The binder covers a patch of helix and loop on the bacterial tRNA threonylcarbamoyladenosine biosynthesis protein TsaE, where hydrophobic side chains lie among acidic ones. The binder is a nanobody, numbered sequentially along its chain. All structures and binding outcomes here are computed, not measured.

Target sequence: MREYTLSQLEEAALQWWRELPRGAVVWLTGDLGTGKTTLVQAFTRAANATPATSPSFALVHEYASPEGPLIHVDCYRLRRPEEALDLDLPELGRRARLLFIEWPERAVPFVPAPDLHLKLFYGSSPDRRRIEGSR

Starting nanobody: QVQLVESGGGVVQPGRSLRLSCAASGFTFNILSMGWYRQAPGKQRELVARIIIVLNIINYADSVKGRFTISRDNSKNTMYLQMNSLKPEDTAVYYCAAFVRENRRNMSRHWGQGTQVTVSS

Co-folded model of the target and the binder:
């Protein structure tokens, strides 16, 4: 587990981007406000990605990159796990360069297992976060 | 190879019944959910009914509640849709679908070829 400032988060995202293979699934877990969405955006900057419209679902955000789309699925508002069946996660996973799943526990057992699970915690000060990564 | 084969479609008058069958074969993986979807001309494919096998619950679209019943014969890996009190609005191609976990990482959704249901006077 390591503690990160915002700038260190950018460097970490670049490192993870370089290490993760095409089609990798990244789980993002942690309490509200620990920076899960901020971390996704650090990945999009590392990938030189820009927002693309995803008209099908409000919970799905897509970013176009030279290496293929980064797809972010935010499961926070799922009321029941089976609602995840409506997101067509297998199709999203097939076309994604990286698939990020925020709040994946809300969608178990209908989500793929991760290639990288990033657990975010508040750090020692308001501008720092602790991140535990596991494969 | 996973295959889903629908049968039981046809042309019927309003108020009549049909029973659709979906025979599943080639499944060597965990089936998490099986269901029926339909697509009318010019419309998007929509859920009609599904059995969420892993959670042992059933979902119905509001438009079919009380008229349609989904069921499954576990011993034959066959799913059924009993469609009572059919209306012209039920006219569509009906598709069987299965949502499958192939391993801890991979999931897939499989579709049948569809069977036409036409409700007309």
């Amino acid at each position: 587990m390591r503690e990160y400032t915002l700038s260190q988060l950018e460097e970490a995202a670049l490192q993870w981007w370089r290490e993760l293979p095409r089609g990798a699934v990244v789980w993002l877990t942690g309490d509200l406000g620990t920076g899960k969405t901020t971390l996704v955006q650090a990945f999009t900057r590392a990938a030189n990605a820009t927002p693309a419209t995803s008209p099908s679902f409000a919970l799905v955000h897509e970013y176009a990159s030279p290496e293929g789309p980064l797809i972010h699925v935010d499961c926070y508002r799922l009321r029941r796990p089976e609602e995840a069946l409506d997101l067509d996660l297998p199709e999203l996973g097939r076309r994604a360069r990286l698939l990020f799943i925020e709040w994946p526990e809300r969608a178990v057992p209908f989500v793929p297992a991760p290639d990288l699970h990033l657990k975010l915690f508040y750090g020692s000060s308001p501008d720092r976060r602790r991140i535990e990564g596991s494969r | 190879q996973v295959q889903l084969v629908e049968s039981g479609g046809g042309v019927v008058q309003p108020g009549r019944s049909l029973r659709l069958s979906c025979a599943a074969s080639g499944f060597t993986f965990n089936i998490l959910s099986m269901g029926w979807y339909r697509q009318a001309p010019g419309k998007q494919r929509e859920l009609v009914a599904r059995i969420i096998i892993v959670l042992n619950i059933i979902n119905y679209a509001d438009s079919v509640k009380g008229r349609f019943t989904i069921s499954r014969d576990n011993s034959k890996n066959t799913m059924y849709l009993q469609m009572n009190s059919l209306k012209p609005e039920d006219t569509a191609v009906y598709y069987c679908a299965a949502f499958v976990r192939e391993n801890r990482r991979n999931m897939s959704r499989h579709w049948g070829q569809g069977t036409q249901v036409t409700v007309s006077s």

Residues marked "target" belong to TsaE; all others, and all changes, belong to the nanobody. The starting design is the first running best.

## Trial 1

Problem. I57T changes a CDR2 residue resting against target E82, and R109E a CDR3 residue hydrogen-bonded to the backbone of target L85. Would this variant improve predicted binding?

Solution. No, it is a large setback, with no reliable pose. Glutamate may be repelled by nearby target D88, though either change could be responsible.

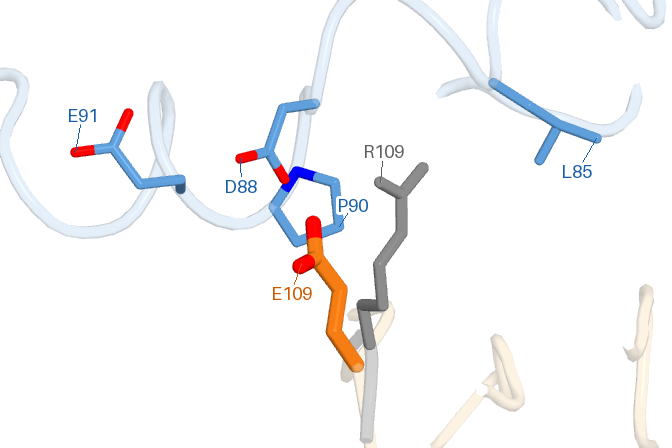
R109E laid onto the earlier design's pose near target L85, D88 and P90, with the old side chain gray, the new one orange and target residues blue. Dashes in these pictures mark polar contacts in a single prediction; the text follows the consensus of the predictions, so the two can differ.

## Trial 2

Problem. L32 in CDR1 and L55 in CDR2 touch target F110, while R104 in CDR3 pairs backbones with target A113. Are L32D, L55R and R104L likely to hurt the interaction?

Solution. Yes, the predicted damage is severe, and no clear binding mode remains. Placing charges around a hydrophobic ring is a plausible cause.

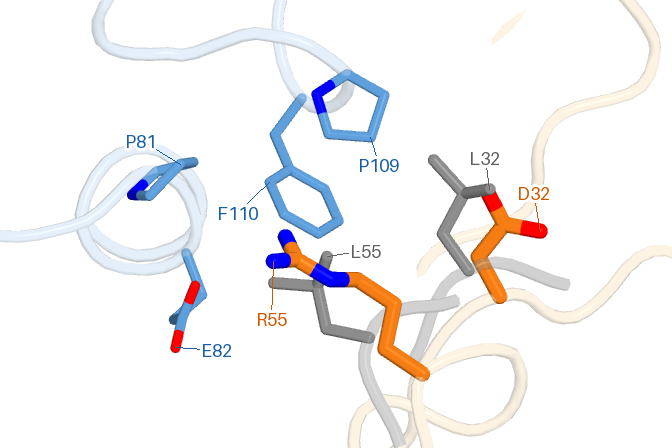
L55R and L32D near target E82 and F110.

## Trial 3

Problem. In CDR3, F99 touches target L85 and P90, and M107 touches target F110, V111 and P112. F29 in CDR1 has no steady contact. After F29S, F99Y and M107L, is the binder predicted to attach better?

Solution. Yes, and this becomes the running best. Y99 keeps its packing and adds a hydrogen bond to the backbone of target F110, while L107 retains target V111 and P112. The new hydroxyl may explain the gain, but its effect is not isolated.

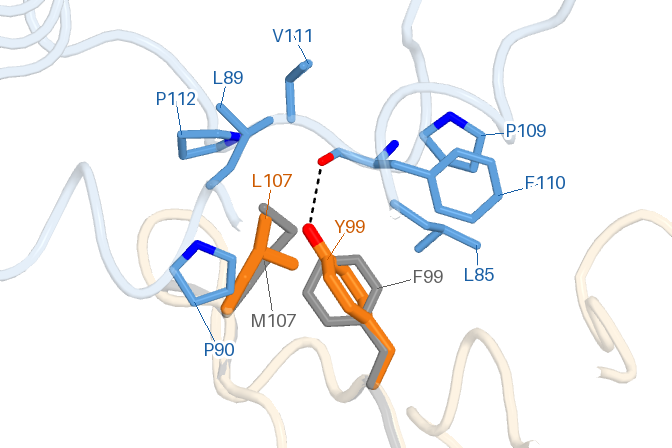
M107L and F99Y among target L85, P90, F110 and P112.

## Trial 4

Problem. Y99 lies against target L85 and P90 and bonds to the backbone of target F110. How does Y99I affect the modelled bound state?

Solution. It is greatly destabilised, leaving no dependable pose. Isoleucine is hydrophobic too, so the site probably needs tyrosine's reach, ring or hydroxyl.

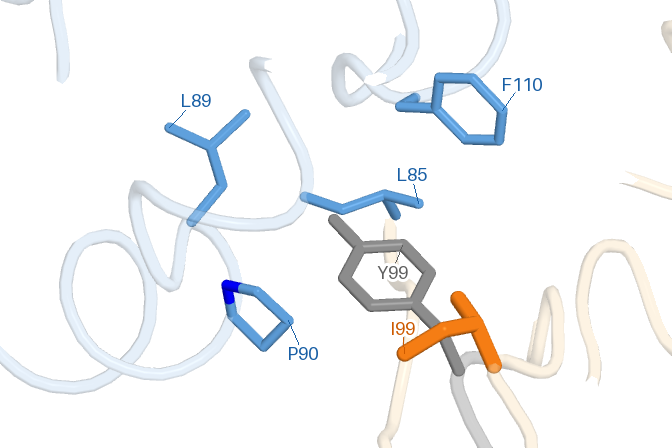
Y99I beside target L85, P90 and F110.

## Trial 5

Problem. In CDR2, R50 touches target L85 and forms a salt bridge with target D86, while N59 grazes target E82. Would adopting R50K and N59R improve predicted binding?

Solution. No, it is a major setback, and the binder cannot be placed with confidence. Lysine keeps the charge but may miss arginine's reach and hydrogen-bonding geometry, or R59 may interfere.

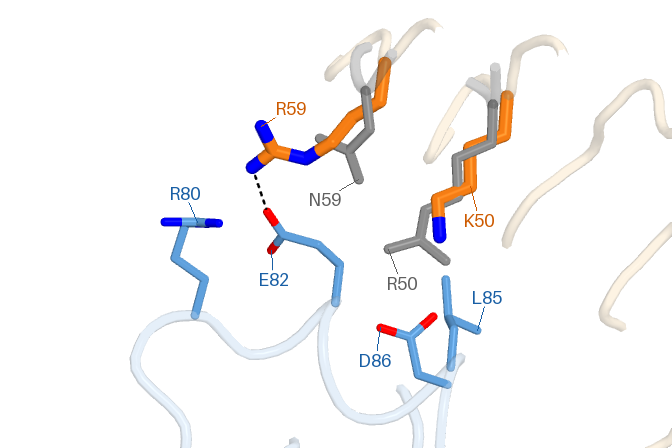
R50K and N59R near target E82, L85 and D86.

## Trial 6

Problem. L55 rests on target F110. Is L55I likely to hurt the interaction?

Solution. Yes, predicted binding weakens. I55 leaves target F110 and only brushes target E82, although R105 gains a hydrogen bond to the backbone of target P114. Branching closer to the backbone probably fits the ring less well.

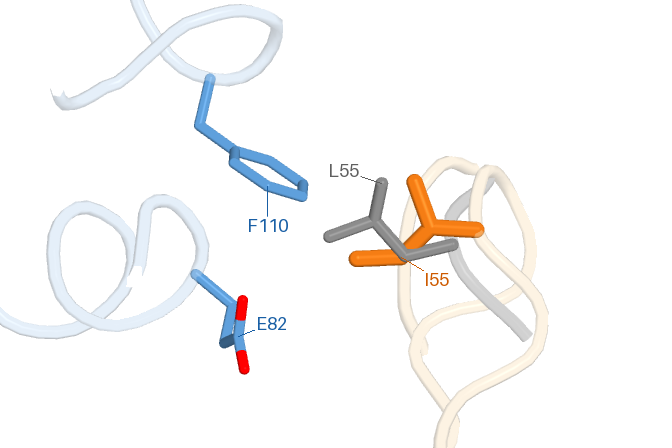
L55I with target E82 and F110.

## Trial 7

Problem. In CDR3, Y99 contacts target L85, P90 and F110, R105 forms a salt bridge with target D115, and L107 touches target V111 and P112. After Y99M, R105M and L107F, is attachment expected to improve?

Solution. No, it is predicted to be far poorer, with no trustworthy pose. Losing the tyrosine, the salt bridge or both could account for this.

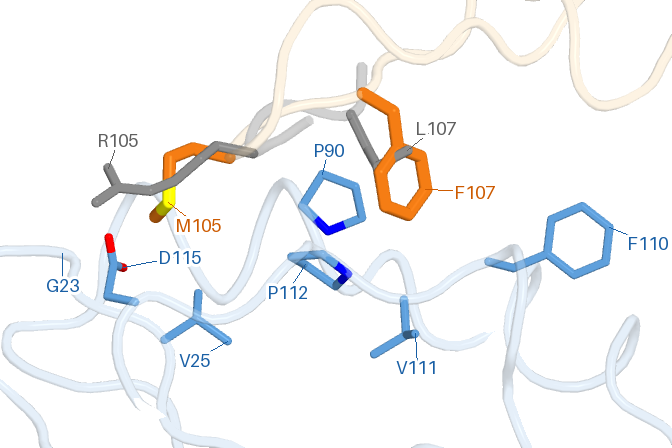
L107F and R105M near target V111, P112 and D115.

## Trial 8

Problem. I57 now only grazes target E82, and R104 lies against target A113. What do I57R and R104V do to the modelled bound state?

Solution. It is essentially unaltered, so the running best stays. R57 forms a salt bridge with target E82, but V104 scarcely reaches target A113 and R105 loses its packing against target D115. The gain and losses may cancel.

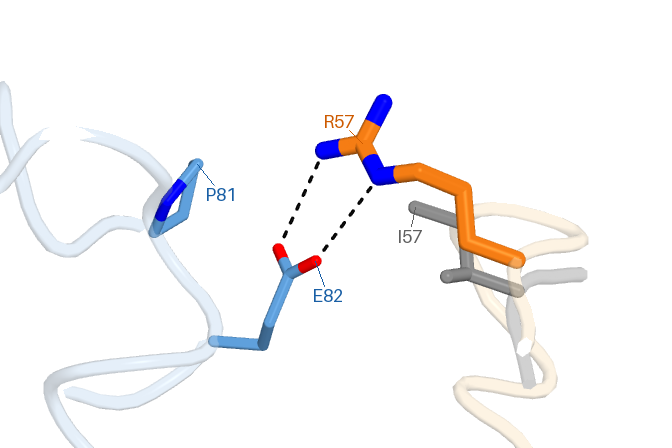
I57R beside target P81 and E82.

## Trial 9

Problem. R109 hydrogen-bonds to the backbone of target L85. Would swapping the running best for the R109T variant improve predicted binding?

Solution. No, it is a lateral move and is not kept. T109 loses the bond and just brushes target P90, while L55 picks up target E82. The arginine's hydrogen bond appears dispensable.

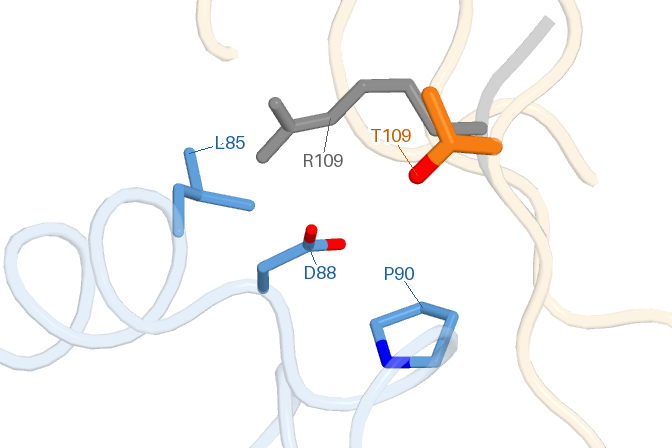
R109T near target L85, D88 and P90.

## Trial 10

Problem. L55 touches target F110, L107 touches target V111 and P112, and S108 in CDR3 grazes target P90. Are L55Y, L107F and S108Q likely to hurt the interaction?

Solution. Yes, it is predicted to weaken. Both new rings make extra contacts, as does R105, and Y55 bonds to the backbone of target V108. However, R101 loses its hydrogen bonds to the backbone of target P109 and V111, which may matter more than the added packing.

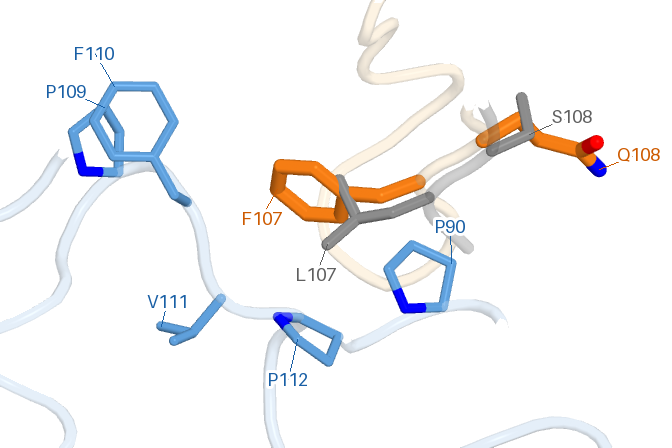
L107F and S108Q near target P90, F110, V111 and P112.

## Trial 11

Problem. N103 in CDR3 makes no lasting contact with the target. After N103T, is the binder predicted to attach better?

Solution. Yes, and this becomes the running best. T103 has no steady contact either, but R105 gains packing against target A113 and a bond to the backbone of target P114. An effect on loop shape is possible, though the same gains appear in trial 10, so contacts alone do not explain the result.

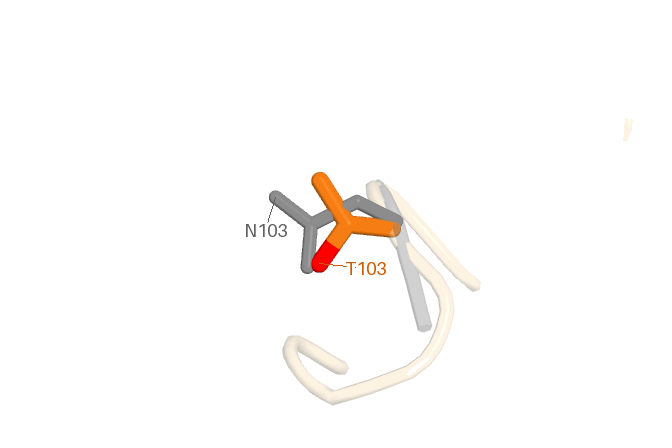
N103T, with no target residue close enough to draw.

## Trial 12

Problem. R50 contacts target L85 and D86, Y99 nestles against target L85, P90 and F110, and S108 grazes target P90. How do R50H, Y99F and S108I affect the modelled bound state?

Solution. It is strongly destabilised, with no settled pose. F99 lacks the hydroxyl but is tolerated in the starting design, which casts suspicion on the loss of R50's salt bridge, or on I108.

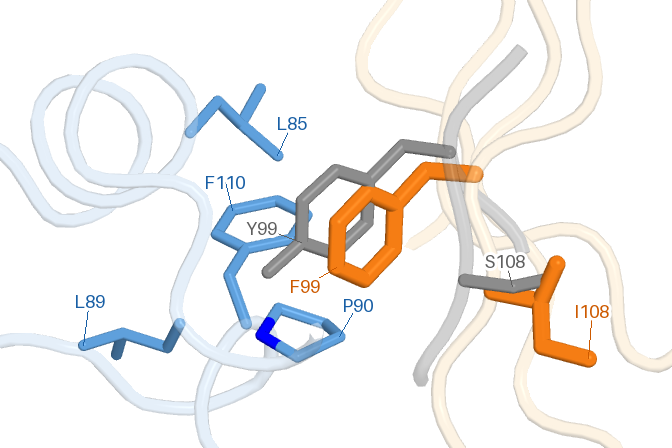
Y99F and S108I beside target L85, P90 and F110.

## Trial 13

Problem. R50 pairs with target D86, L55 rests on target F110, and I57 skims target E82. Would R50N, L55Y and I57Y improve predicted binding?

Solution. No, the setback is large, and no convincing complex emerges. Short, neutral asparagine cannot form the salt bridge, and two tyrosines may crowd CDR2.

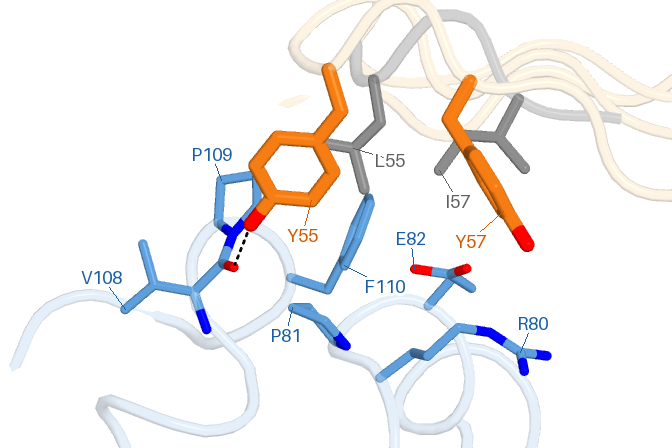
L55Y and I57Y near target P81, E82 and F110.

## Trial 14

Problem. R50 and Y99 both touch target L85, and they bond to target D86 and F110 respectively. Are R50K and Y99L likely to hurt the interaction?

Solution. Yes, the predicted harm is large and the pose becomes uncertain. This echoes trials 4 and 5, suggesting that preserving only charge and hydrophobicity at this pair is insufficient.

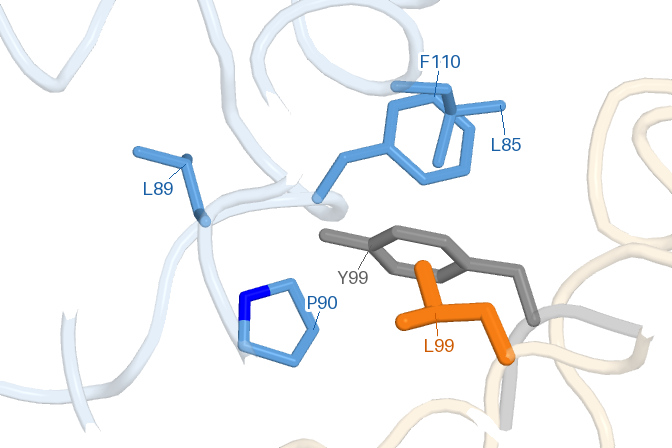
Y99L among target L85, P90 and F110.

## Trial 15

Problem. With T103 in place, L55 still rests on target F110. After L55I, is attachment expected to improve?

Solution. No, the binder is again predicted to attach less well. I55 settles against target E82 instead, supporting the inference that contact with target F110 is what counts here.

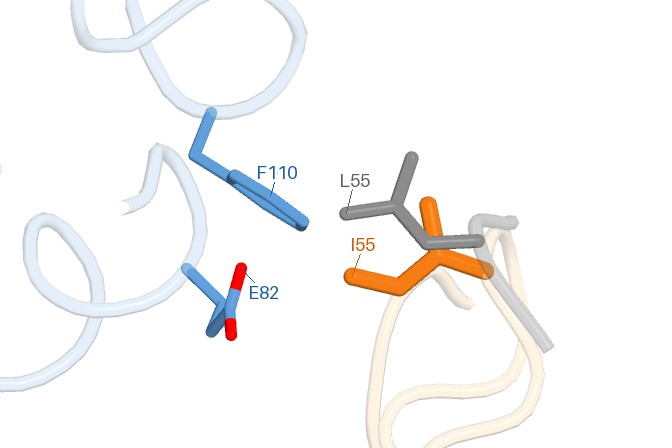
L55I beside target E82 and F110.

## Trial 16

Problem. I57 lightly touches target E82, and N106 in CDR3 has no steady contact. What do I57R and N106R do to the modelled bound state?

Solution. It is stabilised, giving a new running best. R57 forms a salt bridge with target E82 despite the like charge of nearby target R80, while R106 finds no lasting partner. Unlike in trial 8, R104 is retained, which may let the bridge pay off. R106 could also help by adding positive charge near an acidic surface.

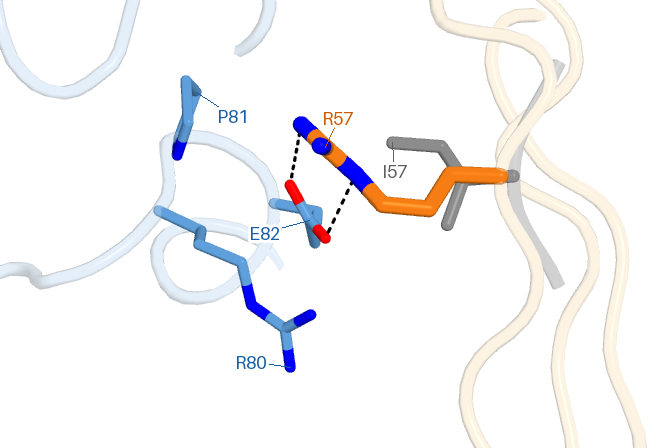
I57R near target R80, P81 and E82.

## Trial 17

Problem. R50 contacts target L85 and D86 and now bonds to the backbone of target E82, while R104 holds target A113. Would R50M and R104L improve predicted binding?

Solution. No, it is a large setback. M50 keeps only its contact with target L85, L104 keeps only the backbone bond to target A113, and L55 loses target F110. Packing at position 50 seems unable to replace arginine's polar bonds, though R104L may share the blame.

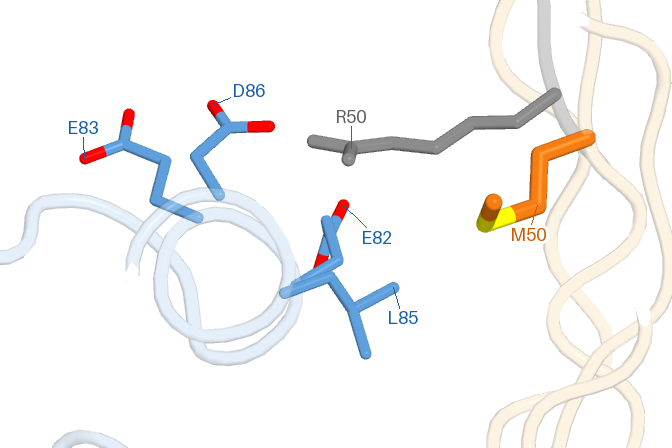
R50M beside target E82, L85 and D86.

## Trial 18

Problem. R109 still bonds to the backbone of target L85. Is R109F likely to hurt the interaction?

Solution. No, it is predicted to help, and the variant becomes the running best. F109 trades the hydrogen bond for packing against target L85. Since threonine makes little difference here, the gain probably comes from the ring's hydrophobic contact.

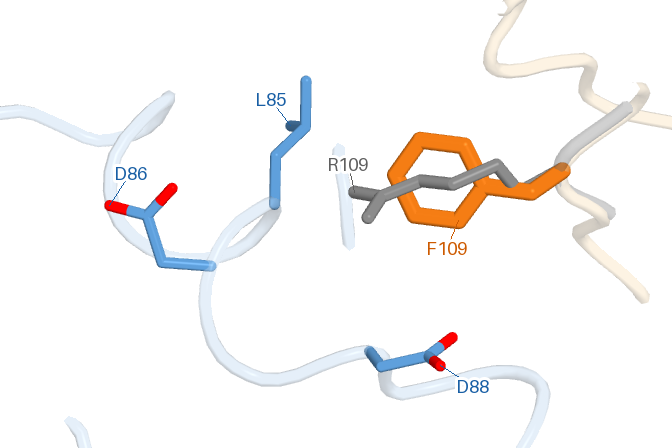
R109F near target L85, D86 and D88.

## The resulting design

The overall best carries F29S, I57R, F99Y, N103T, N106R, M107L and R109F. It is predicted to bind far better than the start, with a confidently modelled interface.

Final sequence: QVQLVESGGGVVQPGRSLRLSCAASGFTSNILSMGWYRQAPGKQRELVARIIIVLNRINYADSVKGRFTISRDNSKNTMYLQMNSLKPEDTAVYYCAAYVRETRRRLSFHWGQGTQVTVSS

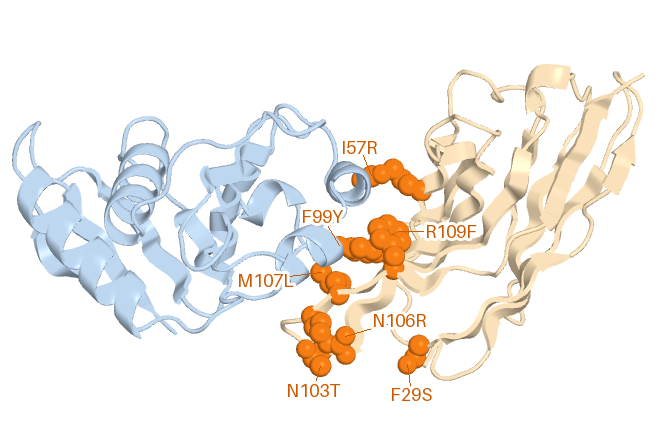
The whole final complex, with the target pale blue, the binder pale orange and the side chains that differ from the start as orange spheres.

## What this target wants

The predictions favor close hydrophobic packing around target L85, P90 and F110. Tyrosine at 99 touches all three and adds a hydrogen bond to the target backbone. L32, I52, V54, L55 and L107 surround target F110, and phenylalanine at 109 covers target L85.

Around this core, they favor arginines: R50 for target D86, R57 for target E82 and R105 for target D115, with R101 and R104 bonding to the backbone of the target loop. Every variant that replaces R50 fares far worse, although each carries other changes too. Threonine is favored at 103 despite making no steady contact.

The predictions argue against isoleucine at 55 and non-aromatic residues at 99. Less certainly, because the evidence comes from combined changes, they also disfavor charges beside target F110, an acid at 109, and added bulk that costs R101 its hydrogen bonds.